Designing an antibody against a VRR-NUC domain protein

An arginine on a helix of the target was the most distinctive residue of this site, with both antibody chains gathered around it in the starting model. The target was a VRR-NUC domain-containing protein from Agathobacter rectalis, possibly just one domain of it, and the binder was an antibody Fv. All structures and effects described here were computed, not measured.

Target: MQEKDIEKKLRIGIKGIGGLCLKWVSPGYTGVPDRMILLPGGIIRFAELKAPGKTERKRQIVVQRILRHMGFIVYNSVDSVDKVQHIVAECKEVIQHNE

Starting design: VH: EVQLVESGGGLVQPGGSLRLSCAASEFTVKFSAMSWVRQAPGKGLEWVSVISDSGKIYYADSVKGRFTISRDNSKNTLYLQMNSLRAEDTGVYYCARDQSLLLEYWGQGTLVTVSS VL: DIQMTQSPSSLSASVGDRVTITCQASQDIDEFLNWYQQKPGKAPKLLIFDIKILQTGVPSRFSASGSGTDFTFTISSLQPEDIATYYCHQADDSPSTFGQGTRLEIK

Modelled complex:
């Protein structure tokens, strides 16, 4: 399954629970996760699909650790439908707890 | 809270087998990288095996071909099957959750003693 | 595999002393250097990750620095509860590897 197919399933799944799954592009800060997940209640989570290169992969790992240290949830290696379904279910749970 | 509880350690003869278990709570083992790290009595930490968050498996050369890491997603449990055990495999075995190659959460360890 | 060499192997110091432990990697490991503390009979505990970032709840007397292949861990004023073995750890390449450890004791 191609990365774009997984991204599409994640985007549609998050939209279906009232969120937005947006591509995150940060020209001035290397290694940010591919996707920003925005959920009702002001909740932000991040998702990393498969990393493209050796050096950028290492930087992506550092950024993931920094984000988690700040208290954000980062979903990495989002490379299967099963993992997408798990992420969507987790996000739905947190929306329901905040209502 | 994330908790990891190892079990299955014990006394076994050389050439014998043991299966270690690591029960996890508050996260899903299927979607997480998980490592086994061991420590011989009075010695330092030695990485043993990892199953990555993409499902790739790696072993230390010292255990390759004898140990098998696996998981049972229905039980949210990580395993280490240890065959052809040697005296040098004696030690405390820890499981750890691996988040981006960072071992933040560790279990309490389970002791494996390989002795005639 | 990347080899991690710690110095010294063991160390005795008095309460209040500044303690320094060094770690050398066999190749450039970029920012992927962590420090773990292991108290007797306990599992290791992450103290510092990515060279110098203190894990939540770690006292400010702990610090670390370095780059490339050479790294330093410091306790600014040793406390009795700091008796432990300290490990550096590289997470640049699989398999990740630990230094041989530095056993710290109080005089």
């Amino acid at each position: 399954m191609q990365e774009k197919d997984i991204e599409k399933k994640l985007r549609i799944g998050i939209k279906g629970i009232g969120g937005l799954c947006l591509k995150w592009v940060s020209p001035g800060y290397t290694g940010v996760p591919d996707r920003m997940i925005l959920l009702p209640g002001g909740i932000i989570r991040f998702a990393e699909l498969k990393a493209p290169g050796k050096t950028e992969r290492k930087r992506q790992i550092v950024v993931q650790r920094i984000l988690r240290h700040m208290g954000f949830i980062v979903y990495n290696s989002v490379d299967s439908v099963d993992k997408v379904q798990h992420i969507v279910a987790e996000c739905k749970e947190v929306i329901q707890h905040n209502e | 809270e994330v908790q990891l509880v190892e079990s299955g350690g014990g006394l076994v003869q050389p050439g014998g087998s043991l299966r270690l278990s690591c029960a996890a709570s508050e996260f899903t083992v299927k979607f997480s990288a998980m490592s086994w790290v061991r420590q011989a009595p009075g010695k330092g930490l030695e990485w043993v095996s990892v199953i990555s968050d993409s499902g790739k498996i790696y072993y230390a050369d010292s255990v390759k071909g004898r140990f098998t890491i696996s998981r049972d997603n229905s039980k949210n449990t990580l395993y280490l099957q240890m065959n052809s055990l040697r005296a040098e495999d004696t030690g405390v075995y820890y499981c750890a959750r691996d988040q981006s190659l960072l071992l933040e959460y560790w279990g309490q360890g389970t002791l494996v003693t390989v002795s005639s | 595999d990347i080899q991690m060499t710690q110095s010294p192997s063991s160390l005795s110091a008095s309460v209040g002393d500044r303690v320094t432990i060094t770690c050398q990697a066999s190749q450039d490991i970029d920012e992927f250097l962590n420090w773990y503390q292991q108290k007797p009979g306990k599992a290791p505990k992450l103290l510092i990750f990515d060279i110098k970032i203190l894990q939540t709840g770690v006292p400010s007397r702990f610090s670390a620095s370095g780059s490339g292949t050479d790294f330093t861990f410091t306790i600014s004023s040793l406390q009795p509860e700091d008796i432990a073995t300290y490990y550096c750890h590289q997470a640049d390449d699989s398999p990740s590897t630990f230094g041989q450890g530095t056993r710290l004791e109080i005089k």

Binder residues carry H: for the heavy chain or L: for the light chain, numbered sequentially along each, and target residues have no prefix. The arginine was R65. Around it lay K58, I61, V62, Q64, R68 and H69, while a second helical patch held D82, K83 and H86. Each step was compared with the working design, the best one so far.

The first step was L:Q55→K in CDR-L2, where the glutamine only grazed H69. The predicted verdict was neutral, and the starting design stayed. The variant could not be placed with confidence, so the lysine's contacts were unknown, but this peripheral position probably contributed little.

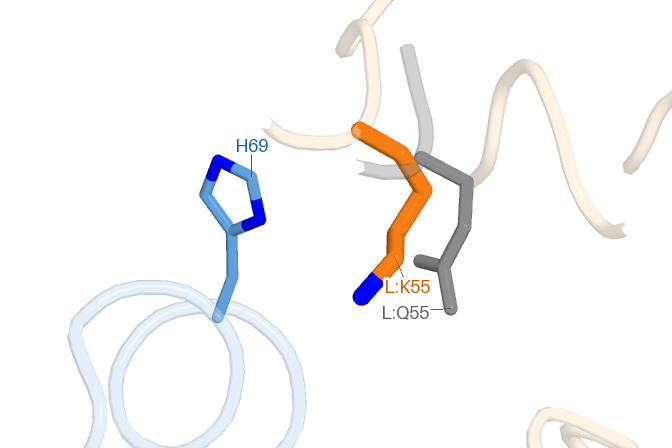
L:Q55→K beside H69, with the old side chain gray, the new one orange and target residues blue. These views use one predicted model apiece and draw its polar contacts as dashes; the text counts only contacts that most of the models share.

Step 2 was H:L102→I + L:F32→Y. The CDR-H3 leucine rested against R65, and the CDR-L1 phenylalanine covered K58, I61, V62 and R65. The variant was predicted to lower affinity and was dropped. No reliable pose emerged. Earlier branching or an added hydroxyl might have disturbed the packing around R65, but the effects could not be separated.

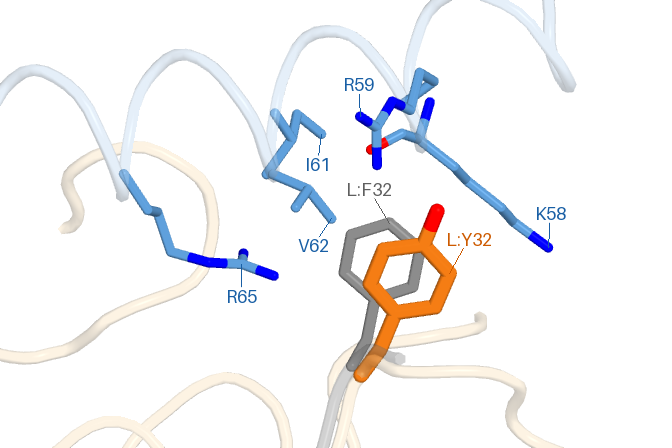
L:F32→Y with K58, I61, V62 and R65.

Step 3 was H:Q99→K in CDR-H3, replacing a glutamine that lay against R68. Calculations indicated that it disfavored complex formation, and it was rejected. The pose was uncertain, though a positive charge beside an arginine would plausibly be repelled.

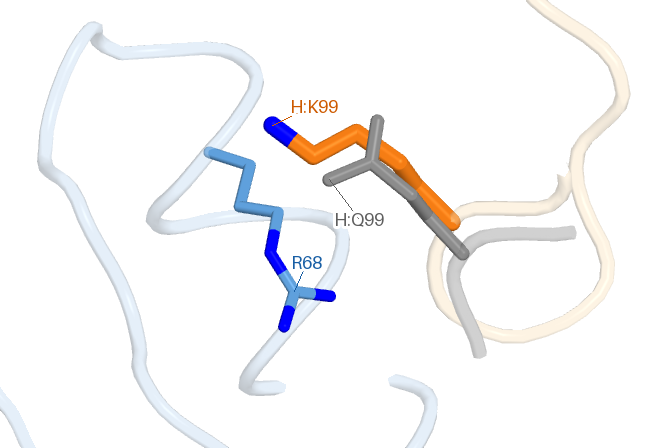
H:Q99→K with R68.

Step 4 was L:A91→D in CDR-L3, where the alanine scarcely reached R65. This was predicted to leave the binder holding the target more tightly, and it entered the working design. The aspartate formed a salt bridge with R65, as L:D50 did. An arginine's guanidinium group can engage several carboxylates, which likely explained the gain.

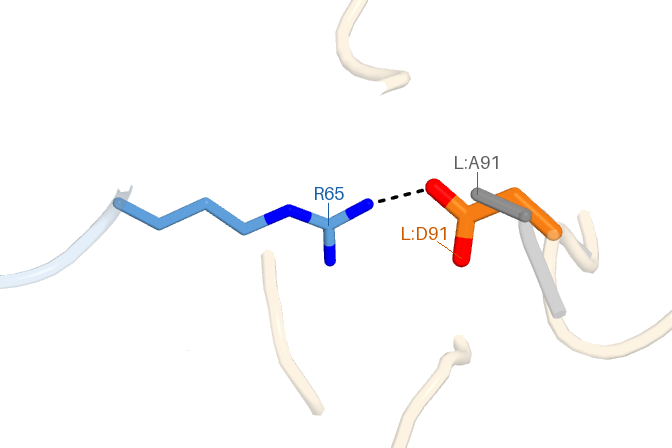
L:A91→D with R65.

Step 5 was H:F31→N + L:E31→S. The CDR-H1 phenylalanine lay across D82, K83 and H86, and the CDR-L1 glutamate touched V62. The pair was expected to impair binding severely and was discarded. The model found no convincing placement. Both replacements were smaller and polar, so lost packing was a reasonable guess, at either position or both.

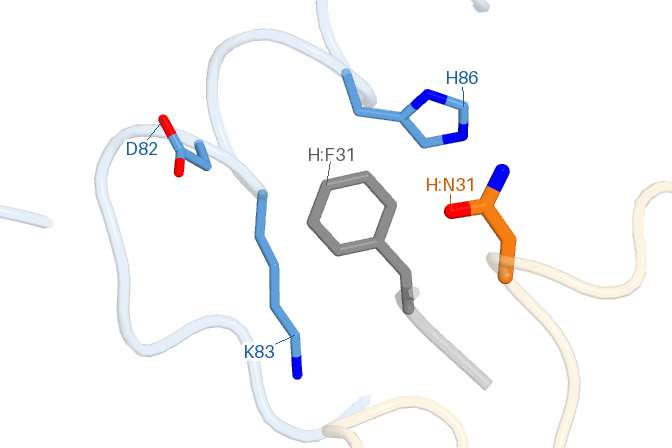
H:F31→N with D82, K83 and H86.

Step 6 was H:L102→T + L:I53→P, altering the leucine on R65 and a CDR-L2 isoleucine on H69. The computed outcome was a strongly destabilized complex, and neither mutation was kept. The pose was unresolved. Threonine offers less nonpolar surface and proline constrains the backbone, so either could have been responsible.

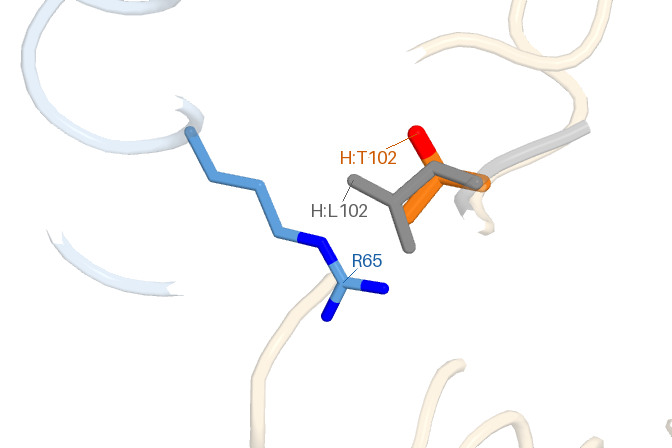
H:L102→T with R65.

Step 7 was L:D92→Y in CDR-L3, where the aspartate had a salt bridge to K58. The predicted verdict was neutral, so the working design kept its aspartate. The tyrosine lay against K58 and made a backbone hydrogen bond with it, while neighboring L:D93 took over the salt bridge. These contacts seemed to replace what had been lost.

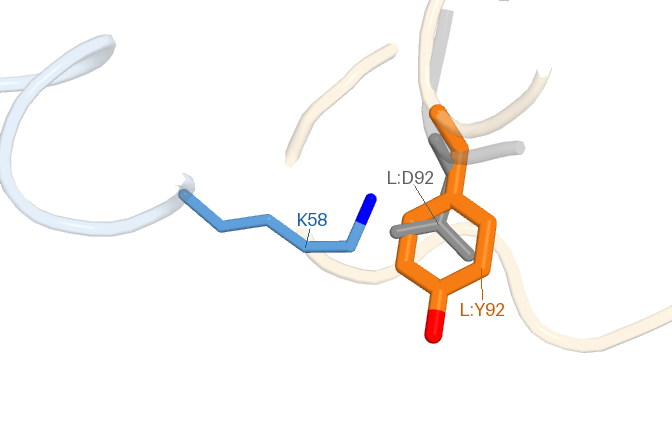
L:D92→Y with K58.

Step 8 was H:F31→L alone, changing the ring that spanned D82, K83 and H86. The variant was predicted to lower affinity sharply and was set aside. It gave no trustworthy pose. Since leucine is also hydrophobic, the patch probably needed the breadth or flatness of an aromatic ring.

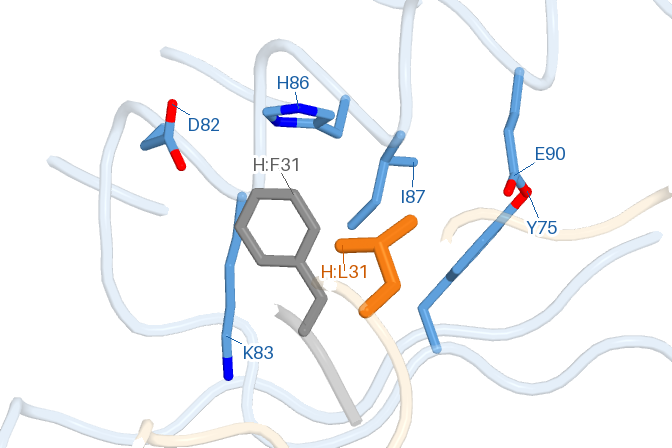
H:F31→L with D82, K83, H86 and nearby residues.

Step 9 was L:E31→Q + L:D92→Y, changing the glutamate on V62 and the aspartate paired with K58. Calculations indicated that this strongly favored complex formation, and both mutations joined the working design. The glutamine still touched V62, and the tyrosine repeated its packing and backbone hydrogen bond with K58. Because the tyrosine alone had been neutral, the gain appeared to need the glutamine, either by itself or in cooperation. A neutral amide may be cheaper than a carboxylate to desolvate beside a valine.

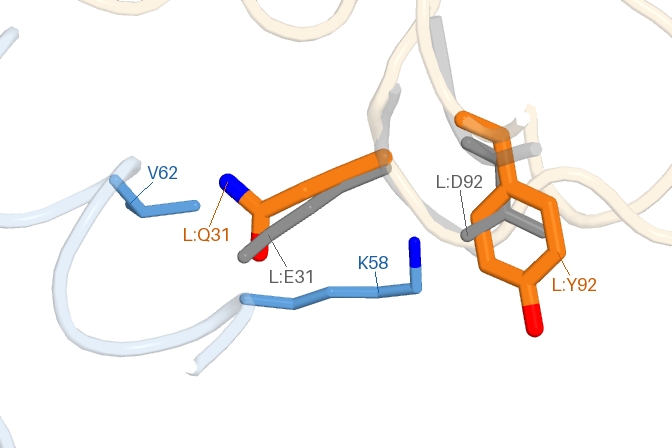
L:E31→Q + L:D92→Y with K58 and V62.

Step 10 was H:L102→W, at the leucine resting on R65. The binder was predicted to hold the target far less tightly, and the leucine stayed. No dependable pose was obtained. Tryptophan can stack on arginine, but here there was perhaps no room. With the isoleucine and threonine variants, this suggested a space shaped for leucine, although only this step isolated the position.

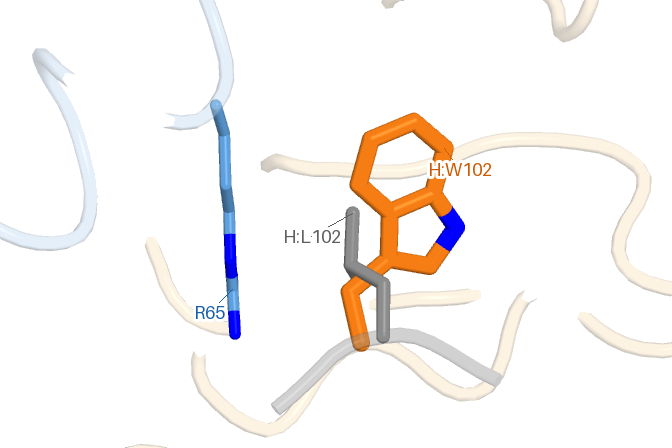
H:L102→W with R65.

Step 11 was H:S100→D in CDR-H3. The serine hydrogen-bonded to Q64 and R68 and made a backbone hydrogen bond with R65. The mutation was expected to impair binding and was not adopted. The aspartate kept the backbone bond, touched I61 and formed a salt bridge with R57, but the bonds to Q64 and R68 disappeared, as did one between H:D53 and target loop residue N76. The new charge pair apparently could not repay those losses.

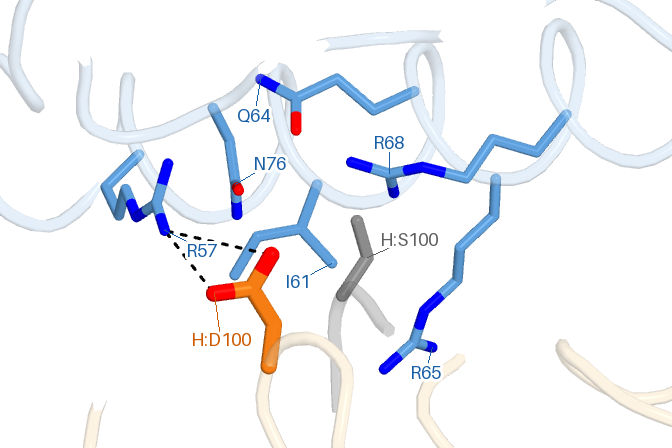
H:S100→D with R57, I61, Q64, R65, R68 and N76.

Step 12 was H:A33→S in CDR-H1, at an alanine with no persistent target contact. The computed outcome was a more stable complex, and the serine joined the working design. It made no persistent contact either, so the contacts did not explain the gain.

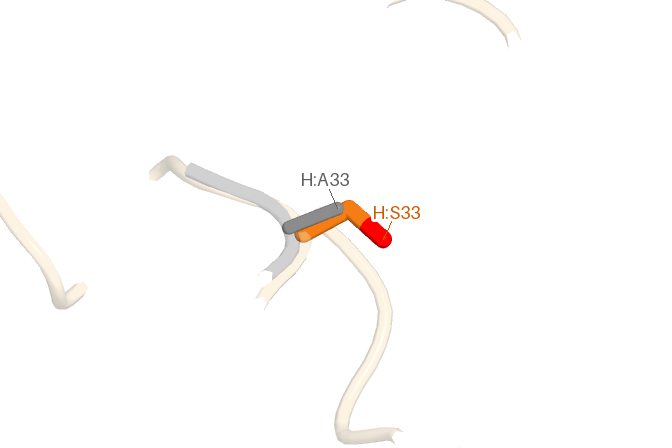
H:A33→S, with no target residue close enough to be drawn.

Step 13 was H:T28→P + H:Q99→E. The CDR-H1 threonine touched H86, and the glutamine touched R68. The predicted verdict was neutral, and neither was carried forward. Proline kept the H86 contact, while glutamate stayed against R68 and added a salt bridge. An acid thus seemed better tolerated here than lysine, though desolvation or the proline may have offset any benefit.

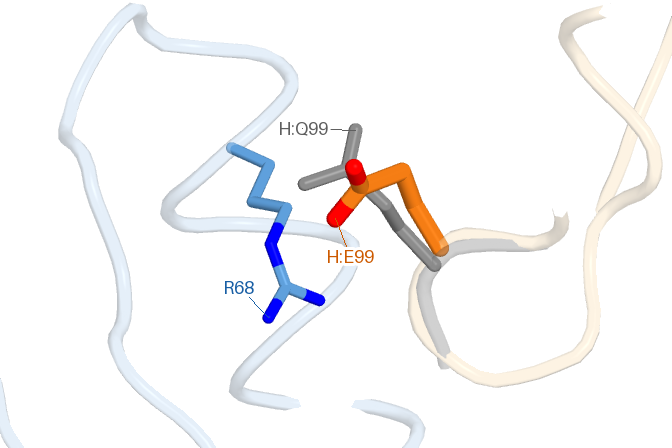
H:Q99→E with R68.

Step 14 was H:F31→M + L:D91→S, replacing the ring on D82, K83 and H86 and the aspartate paired with R65. The variant was predicted to lower affinity greatly and was rejected. Methionine touched K83, H86 and I87 but not D82, and serine hardly reached R65. H:Q99 gained hydrogen bonds and packing with R65, while H:S100 lost its bonds to Q64 and R68. Earlier steps suggested that both mutations could be costly, but their shares were unknown.

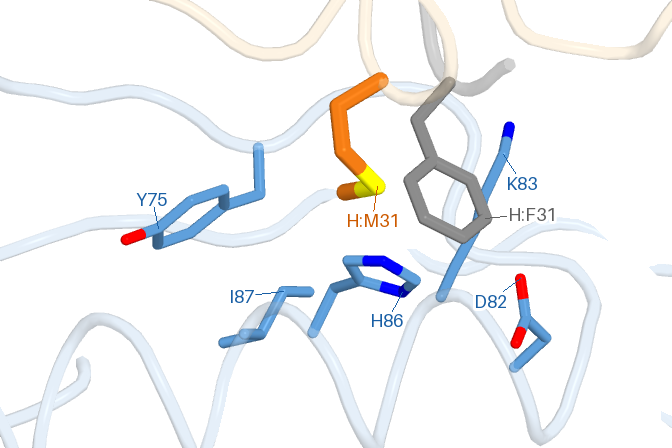
H:F31→M with D82, K83, H86 and I87.

Step 15 was H:D53→G + L:N34→Y. The CDR-H2 aspartate hydrogen-bonded to target loop residue S77, and the CDR-L1 asparagine just brushed R65. Calculations indicated that the pair strongly disfavored complex formation, and it was dropped. With the pose in doubt, a lost hydrogen bond and crowding near R65 both remained possible causes.

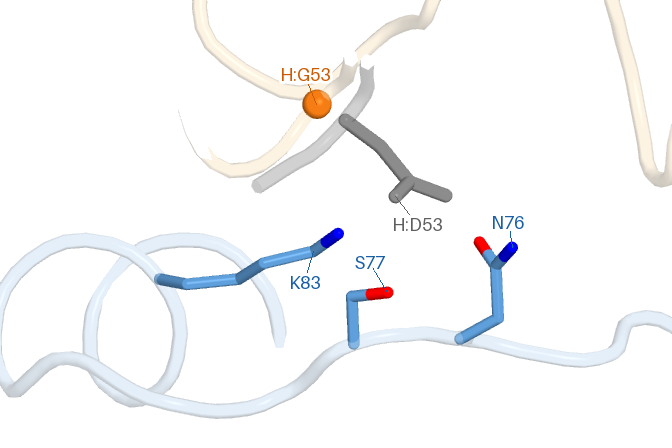
H:D53→G with N76, S77 and K83.

Step 16 was H:T28→V + L:L54→F. The threonine touched H86, and the CDR-L2 leucine made a backbone hydrogen bond with H69. The binder was predicted to hold the target about as tightly, so the working design stood. Valine preserved the H86 contact, while phenylalanine only skimmed H69. Neither the threonine hydroxyl nor that backbone bond appeared essential.

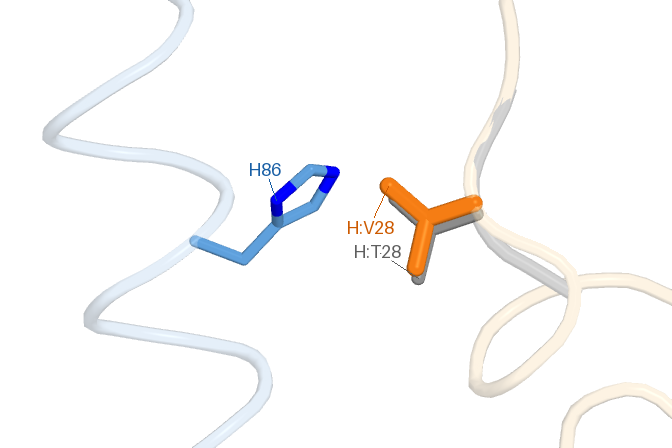
H:T28→V with H86.

The best design overall was therefore the one reached at step 12, carrying H:A33→S + L:E31→Q + L:A91→D + L:D92→Y. It was predicted to bind far better than the start, with moderate confidence in its modelled interface.

Final design: VH: EVQLVESGGGLVQPGGSLRLSCAASEFTVKFSSMSWVRQAPGKGLEWVSVISDSGKIYYADSVKGRFTISRDNSKNTLYLQMNSLRAEDTGVYYCARDQSLLLEYWGQGTLVTVSS VL: DIQMTQSPSSLSASVGDRVTITCQASQDIDQFLNWYQQKPGKAPKLLIFDIKILQTGVPSRFSASGSGTDFTFTISSLQPEDIATYYCHQDYDSPSTFGQGTRLEIK

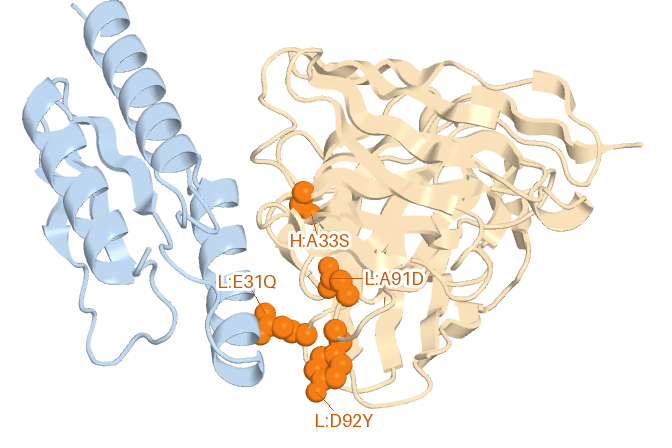
The final complex, with the target pale blue, the binder pale orange and side chains that differ from the start as orange spheres.

Taken together, the predictions favored surrounding R65 with carboxylates at L:D50 and L:D91 and with nonpolar packing from H:L102, L:F32 and L:F49. They favored an aromatic ring at H:F31 across D82, K83 and H86, and a small hydroxyl at H:S100 for Q64 and R68. Near V62 and K58 they preferred neutral L:Q31 together with L:Y92. They also preferred serine at H:S33, for reasons unexplained. H:K30 paired with D82 and H:D53 bonded to S77 in the final model, though neither was tested alone, and H:T28 seemed tolerant of substitution.

The predictions argued against a positive charge facing R68, extra bulk at H:L102 and nonaromatic replacements for H:F31. Although the site was rich in basic residues, an added acid was favored only where it formed a salt bridge at R65, and it was disfavored where it displaced existing hydrogen bonds.